User: Which surface of a bacterial DUF985 domain-containing protein does this nanobody cover?

Target: MGTTAEVFRSAHRVQVLDRNVERAALTAIYFLLTEREFSRWHRVDSDEIWHYHEGDAIELLLFDDQGLRRMSLGPVERATRSTIVVPAGTWQAARSTGAYTLVGCAVGPGFEFADFSLAVDRPDIATRIADAGPDPARFI

Starting nanobody: EVQLVESGGGLVQPGRSLTLSCAASGFDIRFFILGWYRQAPGKQRELVAAIYSDDIYYADSVKGRFTISRDNAKNSIYLQMNSLRPEDTALYYCAALDVGGANPYWGQGTQVTVSS

Here is the predicted structure of the unmutated complex.
Amino acid sequence: MGTTAEVFRSAHRVQVLDRNVERAALTAIYFLLTEREFSRWHRVDSDEIWHYHEGDAIELLLFDDQGLRRMSLGPVERATRSTIVVPAGTWQAARSTGAYTLVGCAVGPGFEFADFSLAVDRPDIATRIADAGPDPARFI
Amino acid sequence: EVQLVESGGGLVQPGRSLTLSCAASGFDIRFFILGWYRQAPGKQRELVAAIYSDDIYYADSVKGRFTISRDNAKNSIYLQMNSLRPEDTALYYCAALDVGGANPYWGQGTQVTVSS
Repeated sequence: MGTTAEVFRSAHRVQVLDRNVERAALTAIYFLLTEREFSRWHRVDSDEIWHYHEGDAIELLLFDDQGLRRMSLGPVERATRSTIVVPAGTWQAARSTGAYTLVGCAVGPGFEFADFSLAVDRPDIATRIADAGPDPARFI
Repeated sequence: EVQLVESGGGLVQPGRSLTLSCAASGFDIRFFILGWYRQAPGKQRELVAAIYSDDIYYADSVKGRFTISRDNAKNSIYLQMNSLRPEDTALYYCAALDVGGANPYWGQGTQVTVSS
């Protein structure tokens, strides 16, 4: 079961000029993924940084107008990156490649639900992801 | 064991109100995105309302008529549905989702029927 805990929400507020909204300057969570679950295709309207902390590597899938990309987040000594940035507006999904992975996820400007979308609620995006293949479709 | 149990559905006349309740057990709702979804026959499931921390979302079709609220002490969320219309007829589900997009937990649903 995926579990998140918010560890930081900045008291500083910023205006996001291109969206004309106010947000906390930064938010951060811990995110635990176990082998029985996965992060479903979702999108956040702010940049998001994934930091590896512990456990097996995460397979991180990204999808945008350039198509599907796969990345591995894990210990730096295993030809994996320990920090990956998901740019604002990019669809993302993830799974642990073993028993569990603990990561930190930070979002700037800070996260609010108005910025969050699931592909399962967007038939146009869900179709495009499913057209990329059966494997990425599993995360819808 | 994680459970979400909806209640409060029923048959009501157009223009009337209903309150749906969702009691959560096995986790602390304060740390999850909590939402109400609905699915009418032959249609896709749609997000109706969601709450996370102090952040609240409503679908355009219900904005101004529906209100989501949270009672942390009872580990529960509610959906106050006012000015109900026949197009609000659906099976209403409570859902819990972490902000990392992990598999959501779903309740069994409670039926809301709005008809004369």

Reply: It covers a patch of strands and loops beside a short helical stretch. CDR1, CDR2 and part of the framework gather around target F111, F113 and F116, while CDR3 reaches from the target's N-terminus across I29 and F31 to the backbone around S39 and R40. All structures and binding outcomes here are predicted by a model, not measured.

Numbering is sequential along each chain, with no antibody scheme. Each mutant is built on, and compared with, the best design so far, called the template.

User: What does G100->L do in the binder's CDR3?

Reply: G100->L gives a poorer predicted binder, so the template stands. The glycine's backbone hydrogen-bonds to target S39, whereas the leucine mutant cannot be placed reliably. A side chain may be hard to accommodate at this point in the loop.

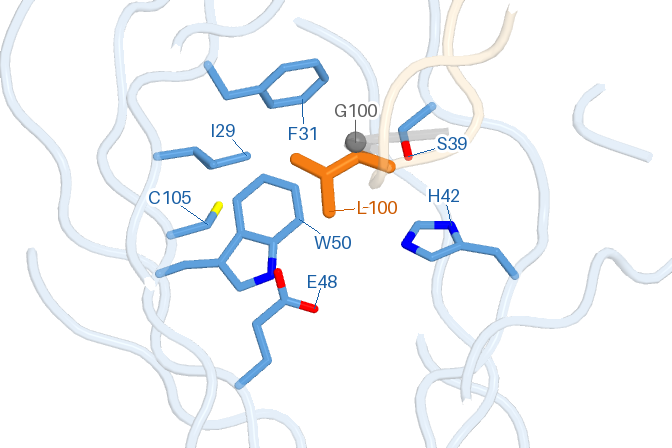
Binder edit G100->L is shown with the old residue in gray, the new in orange, and target residues including I29, F31 and S39 in blue. In every panel, a dashed line is a polar contact in that particular model; the discussion ignores those that don't recur across predictions.

User: And the same edit next door, G101->L?

Reply: Predicted affinity increases, and G101->L enters the template. The main-chain hydrogen bond with target R40 survives, and leucine adds packing against target T3, F31 and E37. Elsewhere, binder I33 gains target F111 while binder D55 loses target F113. The likely benefit is that leucine covers surface that glycine leaves bare.

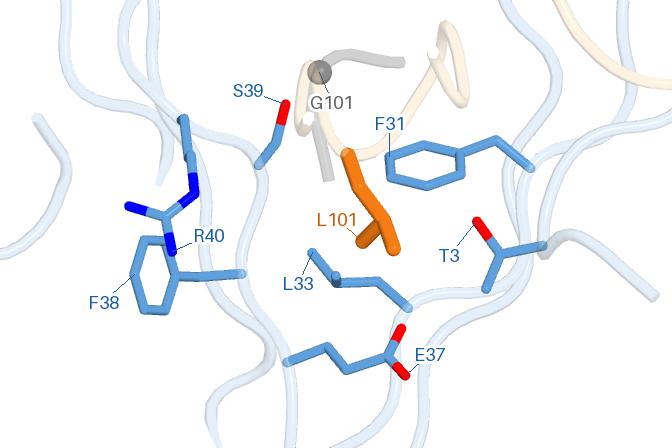
Binder edit G101->L appears with target T3, F31, E37 and R40.

User: What about D98->E, also in CDR3?

Reply: Computed binding goes down sharply with D98->E, and it is dropped. Aspartate hydrogen-bonds to target T3 and T4, including the T3 backbone; with glutamate, no dependable complex emerges. Since the charge is unchanged, the extra length is the suspect.

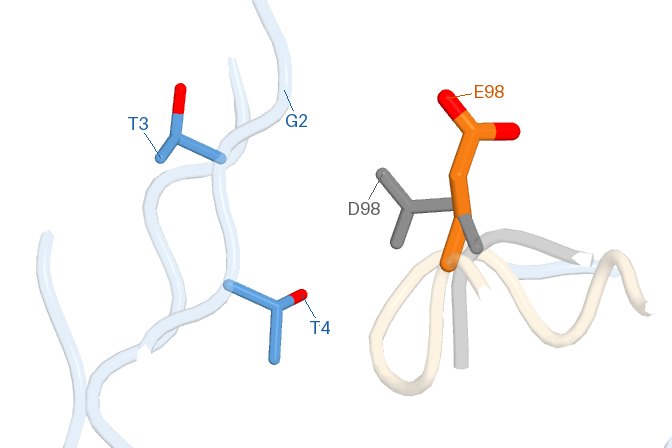
Binder edit D98->E is drawn beside target G2, T3 and T4.

User: How does S53->F fare in CDR2?

Reply: S53->F leaves predicted affinity about the same, and serine stays. Serine only grazes target E6 and R9. Phenylalanine rests against E6, but binder F32 loses target G2 and binder L101 loses target T3, so gains and losses may cancel.

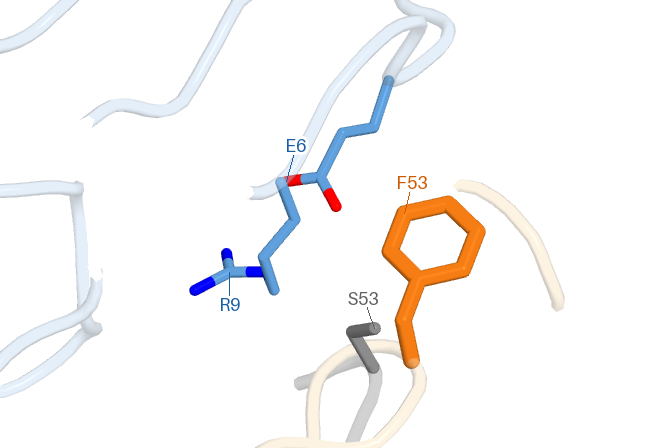
Target E6 and R9 accompany binder edit S53->F.

User: What happens with N103->R in CDR3?

Reply: The N103->R mutant is a better predicted binder and becomes the template. Asparagine hydrogen-bonds to target R40 and lies against it. Arginine keeps the packing and forms a salt bridge with target E37, which plausibly outweighs having its positive charge near R40.

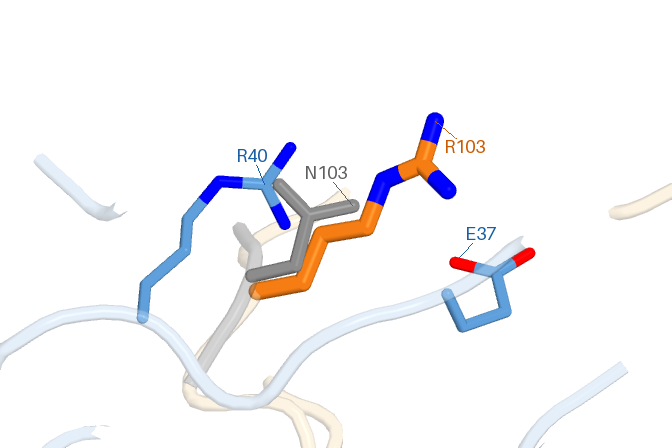
Binder edit N103->R is shown with target E37 and R40.

User: And G100->Y?

Reply: G100->Y is far less likely to bind, by the model, so glycine remains. The template's backbone bond to target S39 gives way to an uncertain binding arrangement. As with leucine, crowding is a reasonable guess.

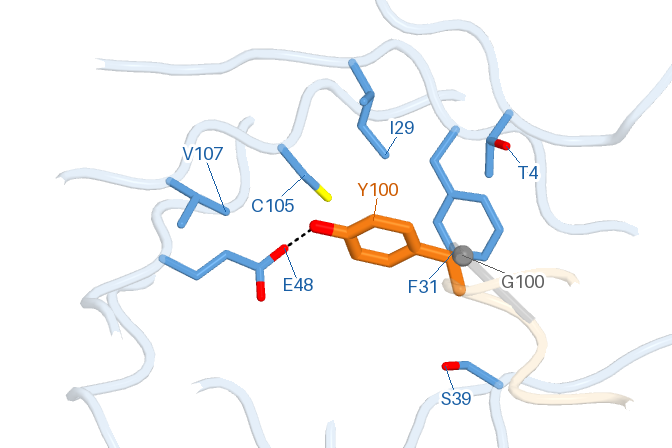
Binder edit G100->Y appears among target I29, F31, S39 and E48.

User: What does Y52->T do in CDR2?

Reply: Predicted affinity decreases with Y52->T, and it is not kept. Tyrosine leans on target F111, while the shorter threonine merely brushes target R9. Binder D98 and G100 gain hydrogen bonds to target T4, but these apparently cannot replace the aromatic contact.

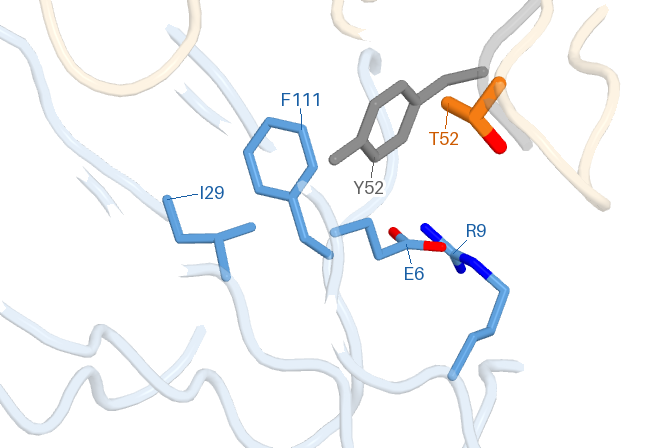
Binder edit Y52->T is drawn with target E6, R9, I29 and F111.

User: How about D55->Y in the same loop?

Reply: D55->Y is inferior by the score, leaving the template unchanged. Aspartate sits against target E112 despite their shared negative charge. Tyrosine removes that repulsion and hydrogen-bonds to E112, which looks favorable locally. However, binder Y52 loses its packing on target F111, and that may be the greater cost.

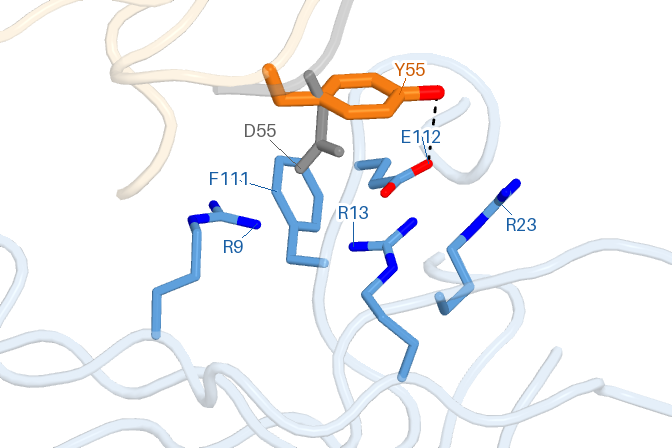
Binder edit D55->Y is shown near target R9, F111 and E112.

User: What does D98->E do now that the template carries R103?

Reply: D98->E again makes a much poorer predicted binder and is discarded. In this template aspartate has only faint contact with target T3 and T4, yet glutamate leaves the model without a reliable pose. Such light contacts do not explain so large an effect.

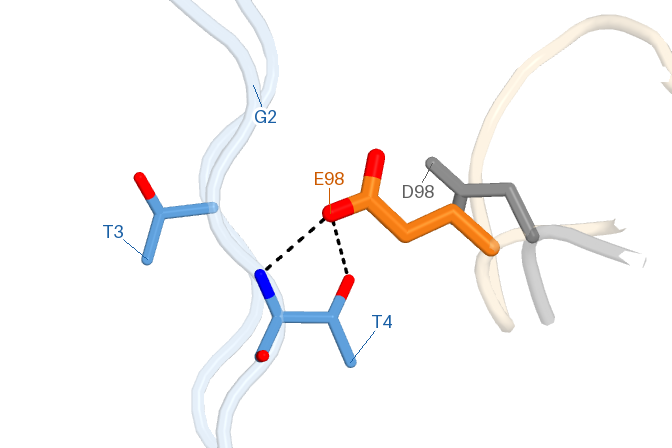
Target G2, T3 and T4 are drawn around binder edit D98->E.

User: And G100->R?

Reply: With G100->R, computed binding goes down steeply, and the template holds. Arginine retains the backbone bond to target S39, packs against target I29 and F31, and forms a salt bridge with target E48. Meanwhile, the bridge from binder R103 to target E37 disappears. Fitting a large, charged group here probably costs more than the added contacts return.

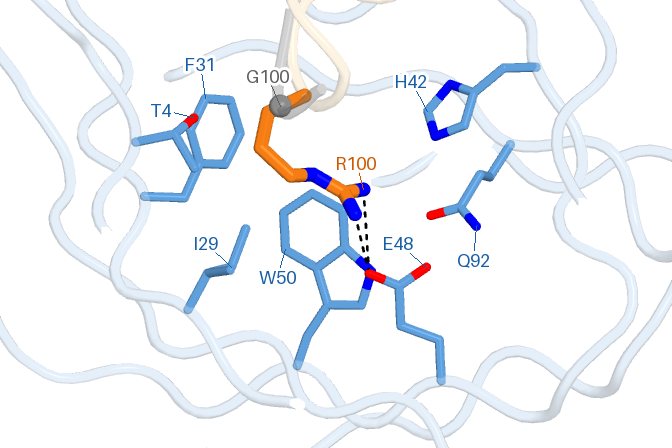
Binder edit G100->R appears with target I29, F31, H42 and E48.

User: What comes of Y52->F?

Reply: The Y52->F mutant is less likely to bind, by the model, so tyrosine stays. Without its hydroxyl, the ring lies against target E6 instead of F111. Taken with threonine, this suggests that contact with F111 matters and that an aromatic ring alone does not secure it.

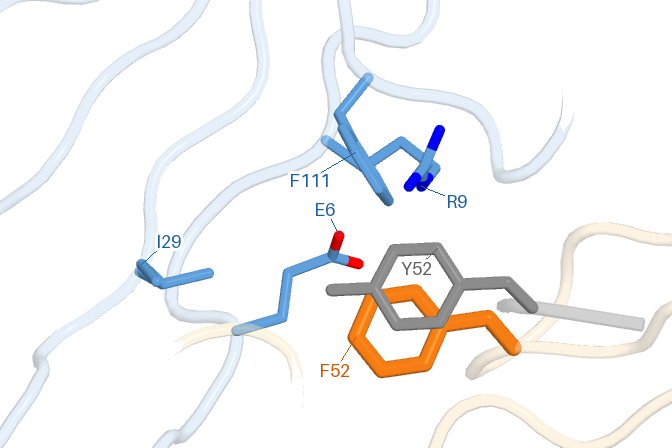
Binder edit Y52->F is shown among target E6, R9, I29 and F111.

User: What about F31->Y/Y52->T, in the binder's CDR1 and CDR2?

Reply: Predicted affinity decreases for F31->Y/Y52->T, and neither edit is retained. Binder F31 packs against target A5, whereas tyrosine only skims target T4. Threonine again gives up target F111. Y52->T is unfavorable alone, so the separate effect of F31->Y is unclear.

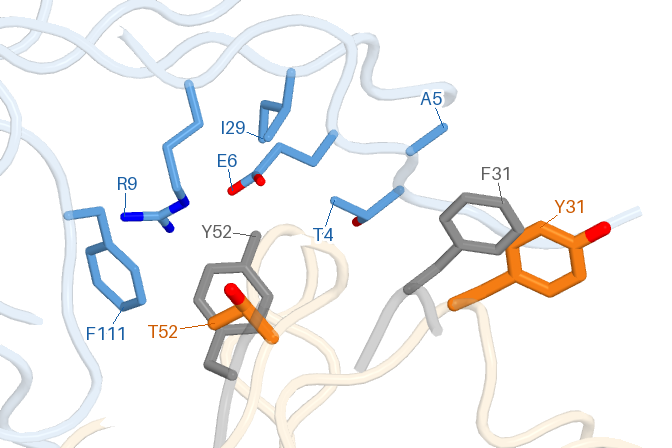
Binder edits F31->Y/Y52->T are drawn with target T4, A5, R9 and F111.

User: How does I33->N in CDR1 compare?

Reply: I33->N is a poorer predicted binder and is set aside. Isoleucine touches target F111 and F113, but asparagine reaches only F113. Binder Y52 also loses F111, and binder R103 loses its salt bridge. A polar amide seems ill suited to this aromatic patch.

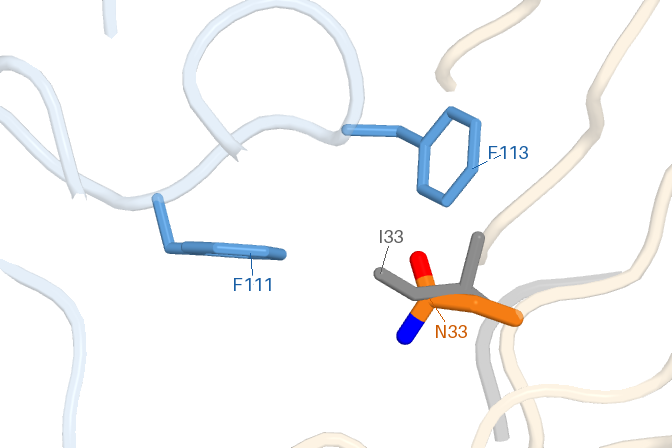
Binder edit I33->N appears beside target F111 and F113.

User: And D98->S?

Reply: D98->S is far inferior by the score, so aspartate remains. Its light touch on target T3 and T4 is replaced by a complex the model cannot settle. Neither a longer acid nor a small polar residue substitutes, which hints that both shape and charge matter, perhaps in organizing CDR3.

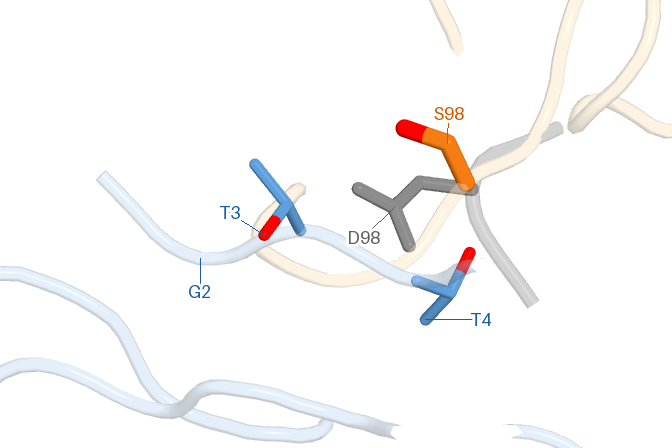
Binder edit D98->S is overlaid on the template's pose, with target G2, T3 and T4.

User: What does G100->D/P104->L do in CDR3?

Reply: Predicted affinity decreases greatly with G100->D/P104->L, and both edits are dropped. In the template, glycine bonds to target S39 and proline rests on target L118; the mutant has no trustworthy placement. The other edits at binder position 100 make aspartate a suspect, but its effect cannot be separated from the loss of proline.

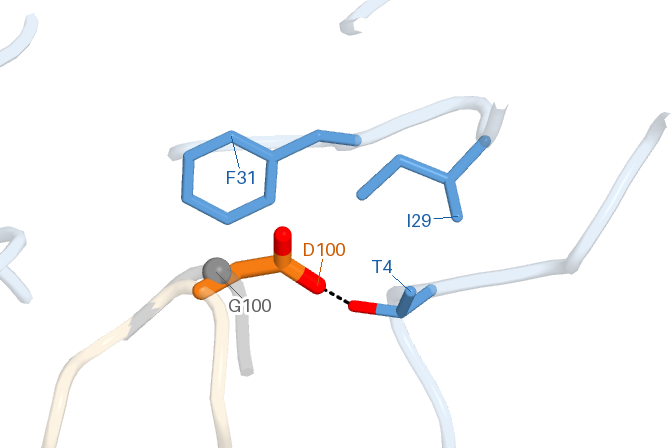
Binder edit G100->D is shown with target T4, I29 and F31.

User: How about A102->Y, in the same loop?

Reply: Computed binding goes down with A102->Y, so alanine is kept. Alanine fits against target R40 and H42. Tyrosine keeps H42 and reaches target F116 and L118, but leaves R40, and binder R103 loses its bridge to target E37. The larger ring may shift the loop unfavorably.

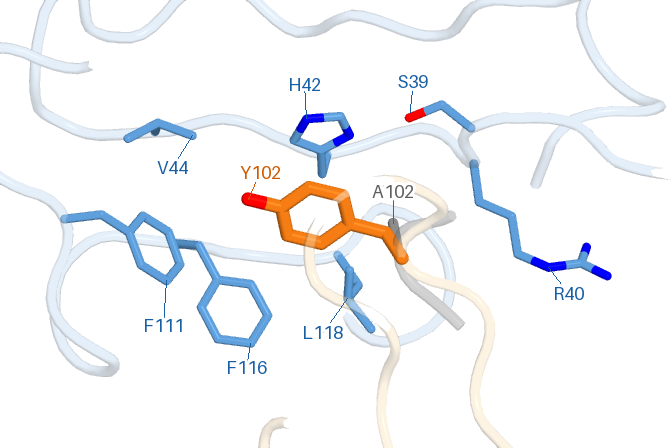
Binder edit A102->Y appears among target R40, H42, F116 and L118.

User: What happens with S53->Y?

Reply: S53->Y is superior by the score and joins the template. Serine here hydrogen-bonds to target E6 and R9. Tyrosine packs against E6 and bonds to its backbone, although the salt bridge between binder R103 and target E37 is lost. Phenylalanine offers similar packing without a gain, which points to the hydroxyl, though that comparison involves a different template.

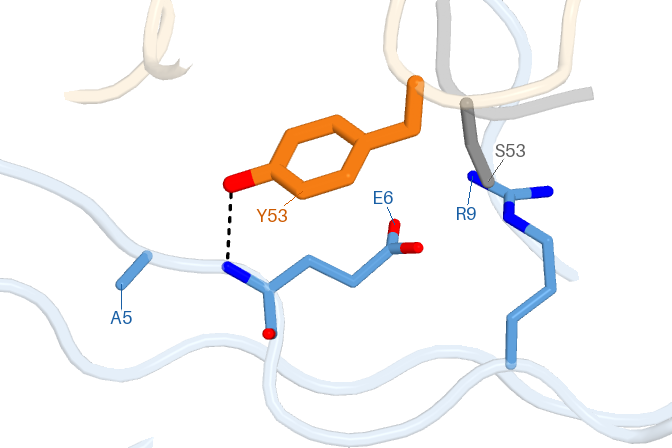
Target A5, E6 and R9 are drawn with binder edit S53->Y.

User: And I33->V/Y57->N, in CDR1 and CDR2?

Reply: Computed binding goes up, making I33->V/Y57->N the new template. Valine keeps isoleucine's contact with target F113 but not F111. Binder Y57 has no consistent partner in the preceding template, and asparagine only brushes target E112 and A114. Binder L97 gains packing on F113, so the patch may settle more snugly, but neither edit can be credited alone.

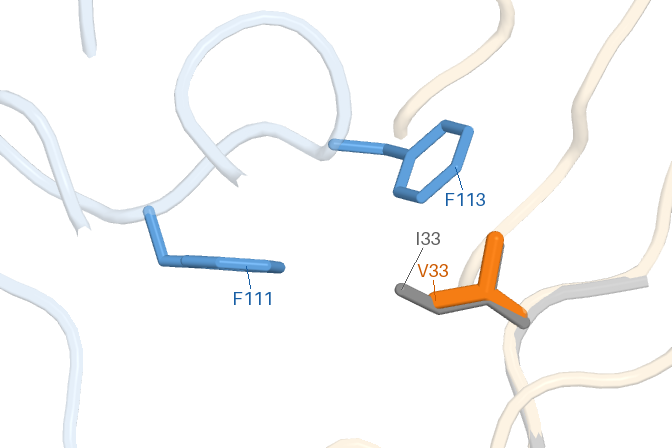
Binder edit I33->V is shown beside target F111 and F113.

User: Which design ranks highest overall?

Reply: The one carrying I33->V/S53->Y/Y57->N/G101->L/N103->R. It is a far better predicted binder than the start, and its interface is modelled with confidence.

Its sequence is: EVQLVESGGGLVQPGRSLTLSCAASGFDIRFFVLGWYRQAPGKQRELVAAIYYDDINYADSVKGRFTISRDNAKNSIYLQMNSLRPEDTALYYCAALDVGLARPYWGQGTQVTVSS

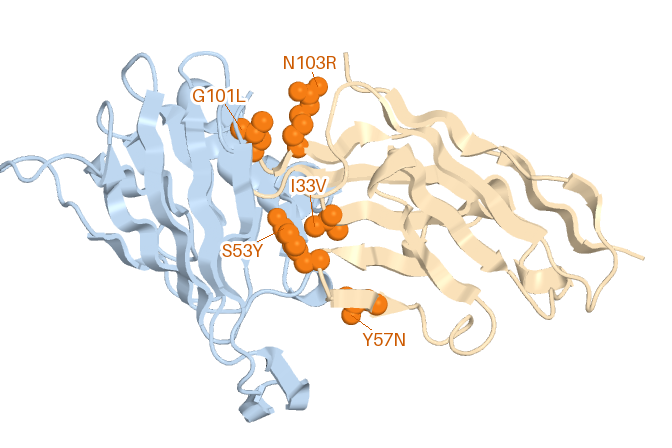
The whole final complex shows the target in pale blue and the binder in pale orange, with side chains that differ from the start as orange spheres.

User: What does this target want from a binder?

Reply: The predictions favor nonpolar cover for its aromatic patch. Binder V33, L47, A50 and L97 meet target F113, L97 also meets target F116, and binder Y52 and V99 meet target F111. On the binder, position 33 appears to suit a branched hydrophobic side chain over asparagine, and position 52 prefers tyrosine to threonine or phenylalanine. Tyrosine is also favored at 53, where it both packs and hydrogen-bonds at target E6.

In CDR3, they favor backbone hydrogen bonds to target S39 and R40, with glycine at binder position 100, leucine at 101 against target F31 and E37, and a small residue at 102. Arginine is preferred to asparagine at 103, although its salt bridge is absent from the final complex. Binder D98 is worth keeping despite its sparse contacts.

The predictions argue against replacing binder D98 or G100, putting a large ring at 102, or giving up the packing of binder Y52 on target F111. Added contacts alone are a poor guide: G100->R, D55->Y and A102->Y each gain some, and predicted affinity decreases for all of them.